Biochemist: The target is peptidoglycan-associated lipoprotein from a Rhodospirillaceae bacterium: MLKRLVLIGAALVLAACSTPQVNDDPAVVYSSSAGSDGLSIDTGRIGSLAELVGGDTVVYFAFNSAALSDDAQIIVRAWAQGLQEHDNISVVVEGHCDERGSREYNLALGEQRASAIRNLLISLGVAGDRVATTSYGKERPVVSGHDIDAWALNRRGALTLG

The starting design is a 67-residue minibinder: PYYYDDASDEELKDGLKFHKKMAKGMSRESLEKILSELKEMEKEAKGKGLSYIKSEIEITENQLAAQ

Here is the predicted structure of the unmutated complex.
């Protein structure tokens, strides 16, 4: 009977060493010591801009609006977190519109959409010189089409690497 | 193109408010380009789209006159 109590005590001490590895510090040390490997490891773990900022690199807008919905704000907060964790990365926010309306108006609307995203990123702590804006107005549709579904997909703000 | 088949009356009303807000921030050159494009669109617009485009033209002309 006493032999079981000793084994249980030893096992409980060892269980405290299994902490989750959720920080990004160890990869830096790897990169300096293992050829192209450590840099590859950081790049591989992040892989792309989408992975760096939480998966989504696009937010969508309603007709003739630059307002950020609650869902869009959640996505932009994830962008801000990723950009703060990787402080050597600069991005461009692209503003886009559906095909309807004048080209000049849509150019301005796209800039307002990109600026709304940039302003939220700055308010969340991203340095302003890390975030540029551009507008393509209606000139760069992601979906060709003349229907409600195509228009909704084209009314967007996109995060890209500069 | 057929503007606004999918837009509610409230969305169109809000769209005109937004157009007016944007026009106040635009240069004369940009407003003149917008006005020219809107007048071309007016020639082809129908239904609610025609009424909306006429309202956009009026907003743009009023802003040009105020500058």
């Amino acid at each position: 009977m006493l032999k079981r109590l000793v084994l249980i005590g030893a096992a409980l001490v060892l269980a405290a060493c299994s902490t989750p590895q959720v920080n990004d510090d160890p990869a830096v040390v790897y990169s300096s010591s293992a050829g192209s490997d450590g840099l590859s490891i950081d790049t591989g773990r992040i892989g792309s801009l989408a992975e760096l900022v939480g998966g989504d690199t696009v937010v969508y807008f309603a007709f003739n609006s630059a307002a950020l919905s609650d869902d869009a704000q959640i996505i932009v907060r994830a962008w801000a977190q990723g950009l703060q964790e990787h402080d050597n990365i600069s991005v461009v926010v692209e503003g886009h519109c559906d095909e309807r309306g004048s080209r000049e108006y849509n150019l301005a609307l796209g800039e307002q959409r990109a600026s709304a995203i940039r302003n939220l990123l700055i308010s969340l702590g991203v340095a302003g010189d890390r975030v540029a804006t551009t507008s393509y107005g209606k000139e760069r549709p992601v979906v060709s089409g003349h229907d409600i579904d195509a228009w909704a997909l084209n009314r967007r703000g996109a995060l890209t690497l500069g | 193109p057929y503007y606004y088949d999918d837009a509610s009356d409230e969305e169109l009303k809000d769209g005109l408010k937004f157009h007016k807000k944007m026009a106040k921030g635009m240069s004369r050159e940009s407003l003149e380009k917008i006005l020219s494009e809107l007048k071309e669109m007016e020639k082809e617009a129908k239904g609610k789209g025609l009424s909306y485009i006429k309202s956009e033209i009026e907003i743009t002309e009023n802003q040009l006159a105020a500058q």

Where does it sit?

Structural biologist: Every structure and outcome here is predicted, not measured. The site includes the target's loop around Phe63 and Asn64, a second loop from Glu99 to Ser102, the helical stretch from Arg103 to Gln112, and nearby Ile148 and Trp151. The binder meets it with an N-terminal loop and three helices.

Biochemist: Trial 1 is F18I, in helix 1. How does it fare?

Structural biologist: It comes out behind the start in the prediction. The binder's Phe18 rests against the target's Asn64 and Leu109, and with isoleucine no reliable pose emerges. The shorter, branched chain may cover that surface poorly. The start remains our reference, the best design so far.

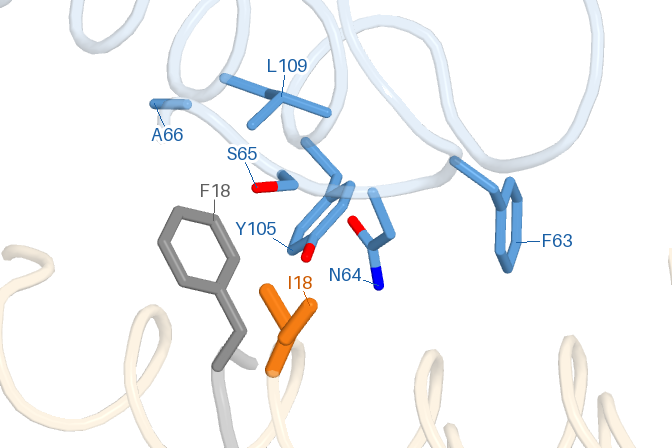
F18I is shown near the target's Asn64 and Leu109, with the old side chain gray, the new one orange and target residues blue. Throughout, dashed lines are the polar contacts of just the one model drawn; some don't hold up in repeat predictions, and the text doesn't count them.

Biochemist: What about trial 2, combining D6N, E37A and Y52F?

Structural biologist: The prediction puts it far behind, without a dependable pose. The replacements remove loop residue Asp6's charge, paired with the target's Arg100; Glu37's carboxylate, bonded from helix 2 to target residues Ser102 through Glu104; and Tyr52's hydroxyl, in helix 3 by the target's Asn64. Their effects cannot be separated.

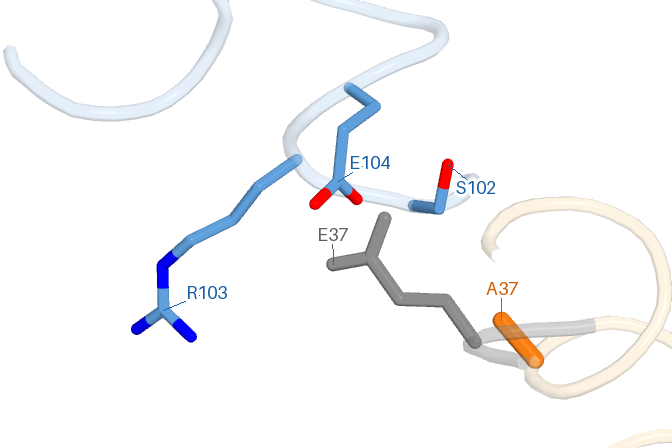
E37A appears beside the target's Ser102, Arg103 and Glu104.

Biochemist: And D6E, I34M and M41Q in trial 3?

Structural biologist: These also come out far behind, with placement uncertain. Asp6's salt-bridging side chain lengthens, while helix 2 changes where Ile34 meets the target's Glu104 and Tyr105 and where Met41 meets its Gly101. Any of them could be responsible.

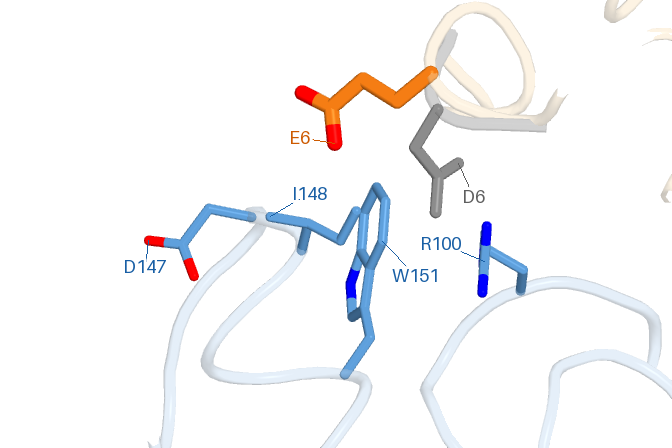
D6E is drawn with the target's Arg100, Ile148 and Trp151.

Biochemist: Trial 4 makes H19Y in helix 1. What happens?

Structural biologist: It comes out far ahead in the prediction and becomes the reference. Both rings lie against the target's Tyr105, but the larger, less polar one probably packs better. Elsewhere, the binder's Tyr3 gains the target's Glu99 and Trp151, and Glu11 gains its Phe63, while Asp6 loses its Arg100 salt bridge and Trp151 contact.

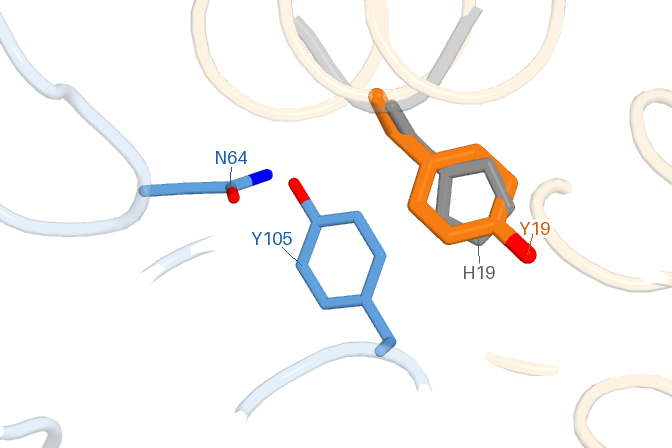
H19Y is shown by the target's Asn64 and Tyr105, with the old binder laid onto the new pose.

Biochemist: Trial 5 is Y3F, in the N-terminal loop. Does the hydroxyl matter?

Structural biologist: Apparently little, as the prediction is about level. Phe3 keeps Tyr3's packing against the target's Glu99, Arg100 and Trp151, but loses the His146 contact and a backbone hydrogen bond to Arg100. The reference keeps tyrosine.

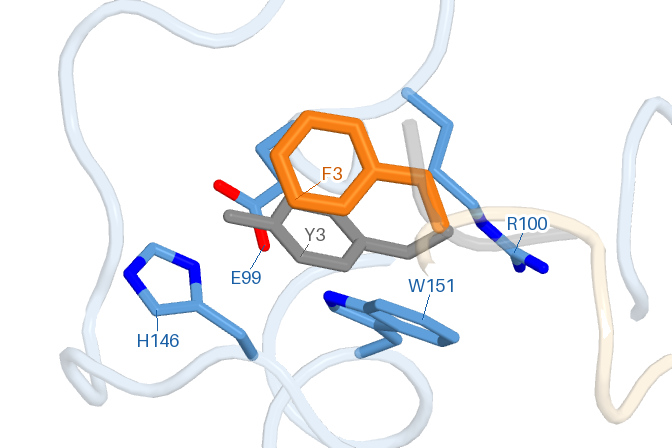
Y3F appears among the target's Glu99, Arg100, His146 and Trp151.

Biochemist: How does trial 6, M22R in helix 1, turn out?

Structural biologist: Far behind in the prediction. Met22 lies across the target's Tyr105, Ala108, Leu109 and Gln112, whereas the arginine variant cannot be placed reliably. A charge probably suits this largely nonpolar patch poorly.

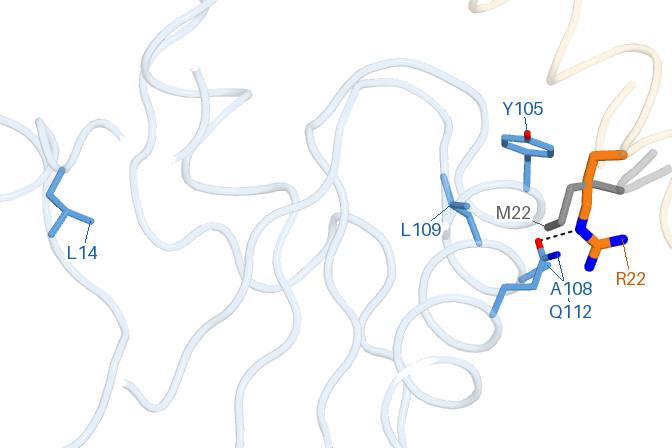
M22R is drawn with the target's Tyr105, Ala108, Leu109 and Gln112.

Biochemist: What does F18H do in trial 7?

Structural biologist: It comes out behind. His18 still touches the target's Asn64 and adds a hydrogen bond to Gln112, but loses phenylalanine's packing against Ser65 and Leu109. Together with isoleucine's result, this suggests that a broad nonpolar ring fits best.

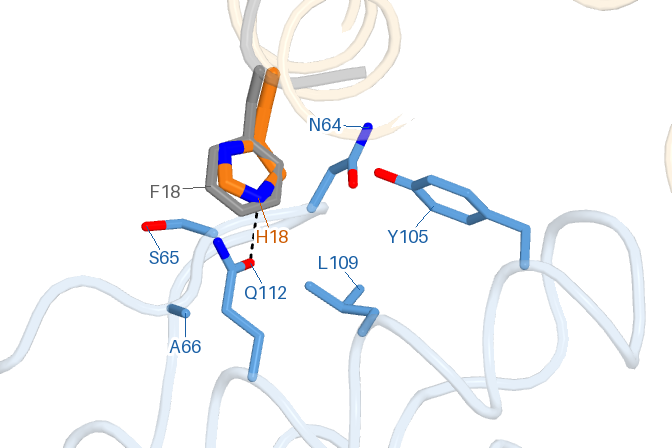
F18H is shown near the target's Asn64, Ser65, Leu109 and Gln112.

Biochemist: Trial 8 combines D6S, M26L and E37T. What is the outcome?

Structural biologist: The design falls far behind in the prediction and has no trustworthy pose. In the reference, Asp6 touches the target's Ile148, loop residue Met26 touches its Tyr105, and Glu37 bonds to its backbone at Arg103 and Glu104. No single replacement can take the blame.

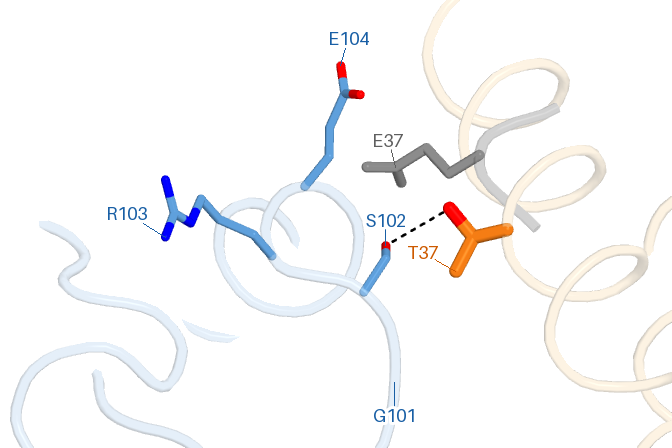
E37T appears beside the target's Ser102, Arg103 and Glu104.

Biochemist: And trial 9, K33A in helix 2?

Structural biologist: That comes out behind. Alanine, like lysine, touches the target's Glu104, but the binder's Glu37 loses its hydrogen bond to that residue's backbone. Lysine's positive charge may help hold the neighboring acidic groups together.

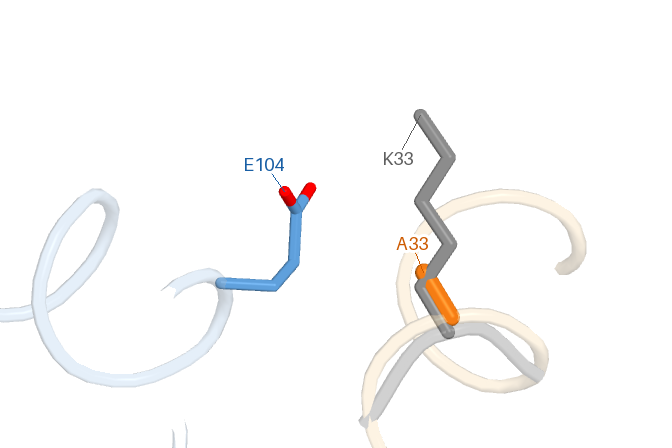
K33A is drawn with the target's Glu104.

Biochemist: Trial 10 adds a side chain to helix 1 with G15T. How does it compare?

Structural biologist: The prediction places it far behind. Thr15 keeps glycine's backbone hydrogen bond to the target's Asn64 and adds packing there and against Phe63. The binder's Tyr2 gains a contact, but Tyr3 and Glu11 lose packing, and Tyr4 loses a hydrogen bond to the target's Gly101 backbone. The extra bulk may displace the neighboring interface.

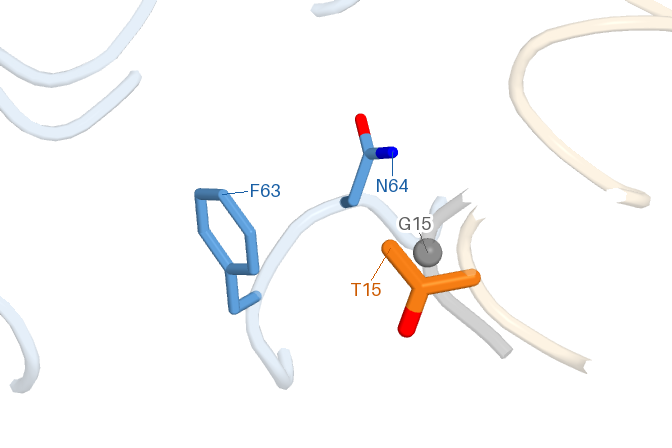
G15T is shown by the target's Phe63 and Asn64.

Biochemist: What about S30Y, in helix 2, for trial 11?

Structural biologist: It comes out far behind. Ser30 touches and hydrogen-bonds to the target's Glu104; tyrosine also touches it, but bonds to its backbone. A small polar group may fit better, though these contacts hardly explain so large a drop.

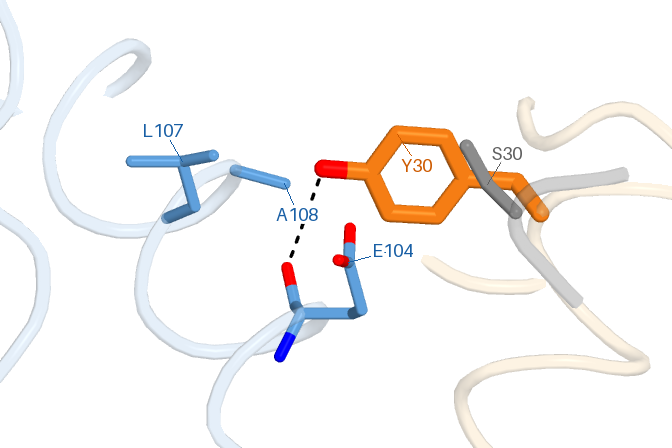
S30Y appears with the target's Glu104, Leu107 and Ala108.

Biochemist: Trial 12 is E37D. What does shortening the acid do?

Structural biologist: It puts the design behind in the prediction. Glu37 reaches the target's backbone at Arg103 and Glu104, where a helix begins and exposed amides typically welcome a carboxylate. Asp37 bonds to the target's Ser102 instead, apparently too short to cap the helix.

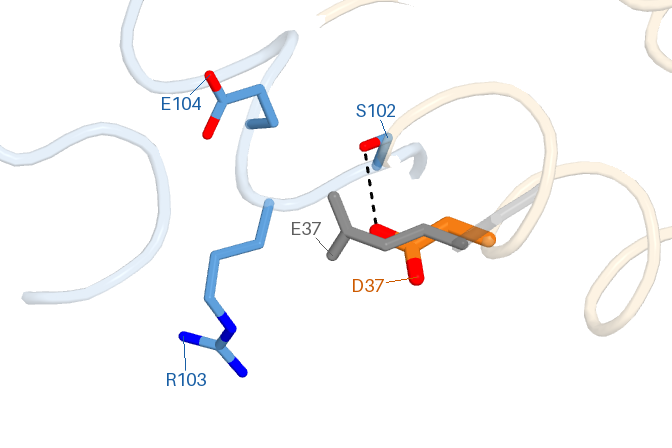
E37D is drawn beside the target's Ser102, Arg103 and Glu104.

Biochemist: How does M22F fare in trial 13?

Structural biologist: This one comes out far behind. Phe22 touches the same target residues as methionine, but the binder's Met26 loses the target's Tyr105, and Glu11 loses its Phe63. Given arginine's result too, the patch seems to prefer a chain both nonpolar and flexible.

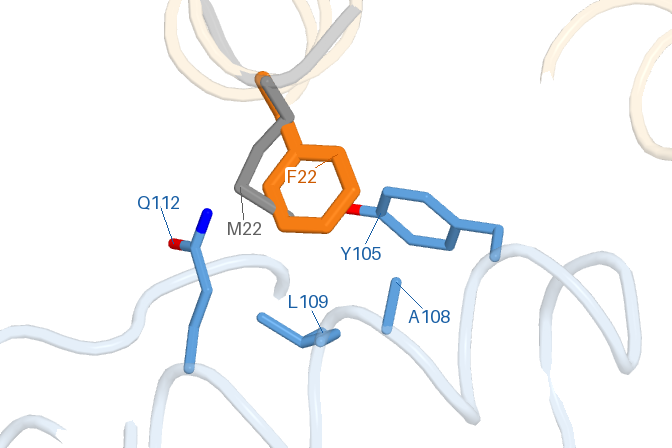
M22F is shown with the target's Tyr105, Ala108, Leu109 and Gln112, the old binder overlaid on the new pose.

Biochemist: Trial 14 is Y3D. What happens there?

Structural biologist: It comes out ahead in the prediction and is the new reference. Asp3 gives up the ring's packing but keeps the backbone hydrogen bond to the target's Arg100. The binder's Asp6 regains its Arg100 salt bridge and Trp151 contact, while Glu11 loses the target's Phe63 and Phe18 its Ser65. A smaller, acidic residue may let the loop settle better around the arginine.

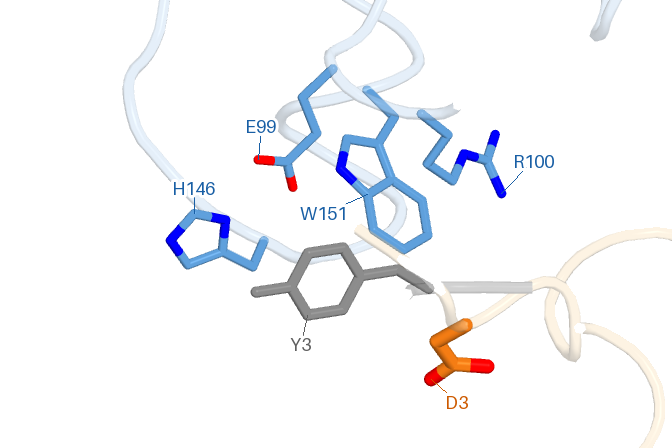
Y3D appears among the target's Glu99, Arg100, His146 and Trp151.

Biochemist: And Y19F in trial 15?

Structural biologist: The two come out about even, so the reference stands. Phe19 still lies against the target's Tyr105, although the binder's Met22 slips off the target's Leu109. The hydroxyl seems dispensable, which points to the ring as the advantage over histidine.

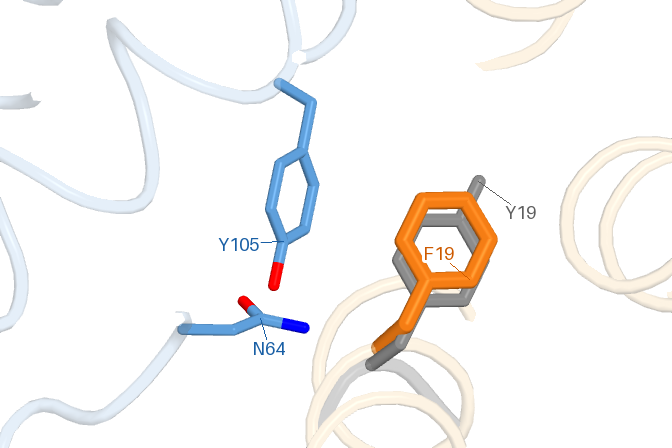
Y19F is drawn by the target's Asn64 and Tyr105.

Biochemist: Trial 16 makes Y52Q in helix 3. Where does that land?

Structural biologist: Far behind in the prediction. Tyr52 leans on the target's Phe63 and hydrogen-bonds to Asn64, whereas glutamine only grazes Phe63. The binder's Glu11 and Phe18 recover their lost contacts, but Asp6 again loses the salt bridge and the target's Trp151. Glutamine probably lacks the reach and flat surface needed here.

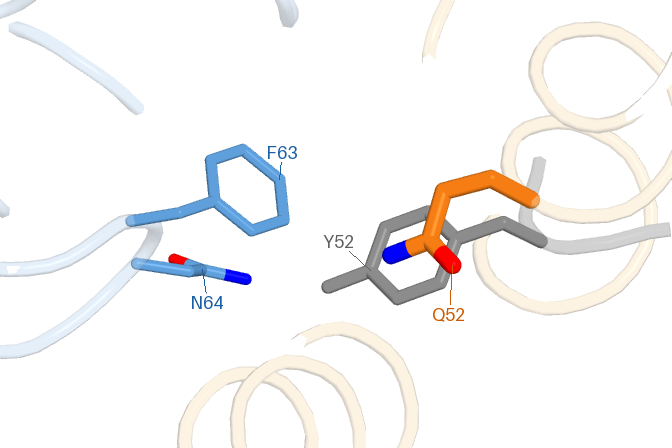
Y52Q is shown near the target's Phe63 and Asn64.

Biochemist: Trial 17 combines P1Q, A7L and Y19F. What is the outcome?

Structural biologist: The set comes out ahead in the prediction, and all three enter the reference. Gln1 touches the target's Glu99, as proline did, and Phe19 stays against its Tyr105. In the loop, Leu7 reaches the target's Phe63, where alanine had no steady contact. The binder's Leu12 loses Phe63, and Met22 loses the target's Leu109. Since Y19F alone is level, the loop replacements probably contribute, but neither is isolated.

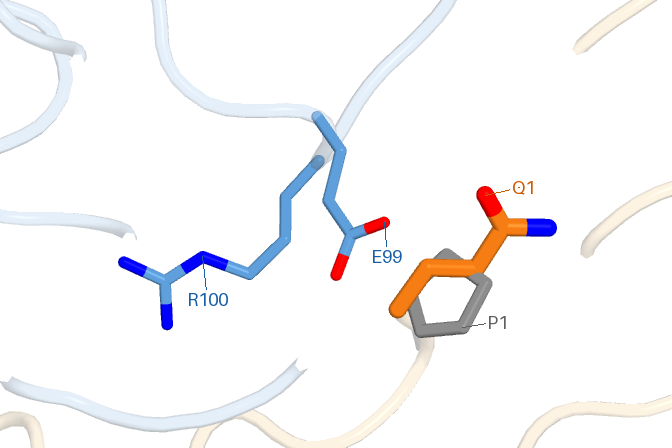
P1Q appears beside the target's Glu99 and Arg100.

Biochemist: What does E37L do in trial 18?

Structural biologist: It comes out far behind, with no dependable placement. Leucine's side chain cannot make glutamate's hydrogen bonds to the target's backbone at Arg103 and Glu104. That may be why it costs more than aspartate, which at least bonds nearby.

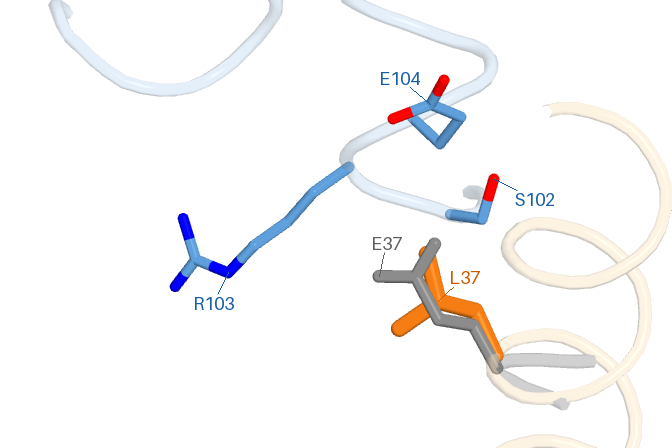
E37L is shown by the target's Ser102, Arg103 and Glu104, with the variant laid onto the earlier design's pose.

Biochemist: And trial 19, Y4L in the N-terminal loop?

Structural biologist: The prediction is roughly level, and Tyr4 stays. Leucine covers the target's Phe63 and Arg100 as tyrosine does, while the binder's Tyr2 picks up Arg100 and Gly101. Nonpolar bulk appears sufficient here.

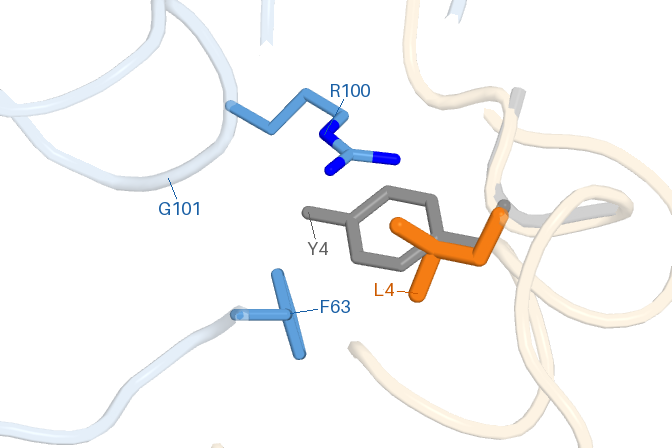
Y4L is drawn with the target's Phe63, Arg100 and Gly101.

Biochemist: Which design is best overall?

Structural biologist: The one from trial 17, carrying P1Q, Y3D, A7L and H19F relative to the start. It comes out far ahead of the start, with a confidently predicted interface: QYDYDDLSDEELKDGLKFFKKMAKGMSRESLEKILSELKEMEKEAKGKGLSYIKSEIEITENQLAAQ

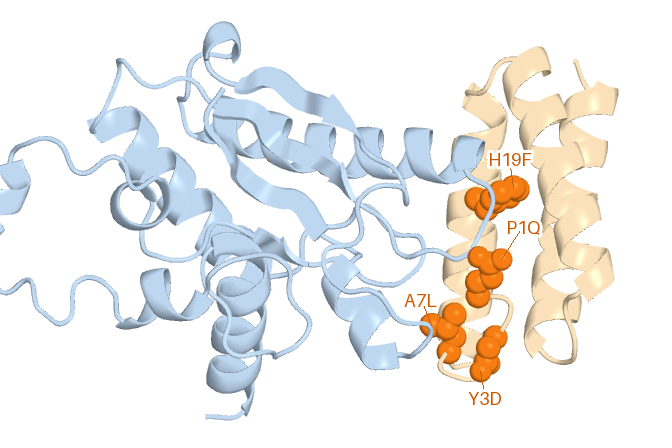
The whole final complex shows the target pale blue, the binder pale orange and side chains differing from the start as orange spheres.

Biochemist: So what does this target want from a binder?

Structural biologist: The predictions favor a nonpolar face on helix 1: Phe18 between the target's Asn64 and Leu109, phenylalanine or tyrosine at binder position 19 against its Tyr105, and flexible Met22 alongside. On helix 2 they favor Glu37 reaching the start of the target's helix, with small, polar Ser30 and positive Lys33 by its Glu104. Around the target's Phe63 and Asn64, they prefer compact Gly15 and aromatic Tyr52. The binder's loop does well with Asp3 and Asp6 near the target's Arg100, and nonpolar bulk at position 4 and perhaps 7.

They disfavor added bulk at binder positions 15 and 30, isoleucine or histidine at 18, arginine or a rigid ring at 22, alanine at 33, a shorter or nonpolar chain at 37, and glutamine at 52. Extra contacts alone are a poor guide: Thr15 adds packing and comes out far behind, while Asp3 sheds packing and comes out ahead.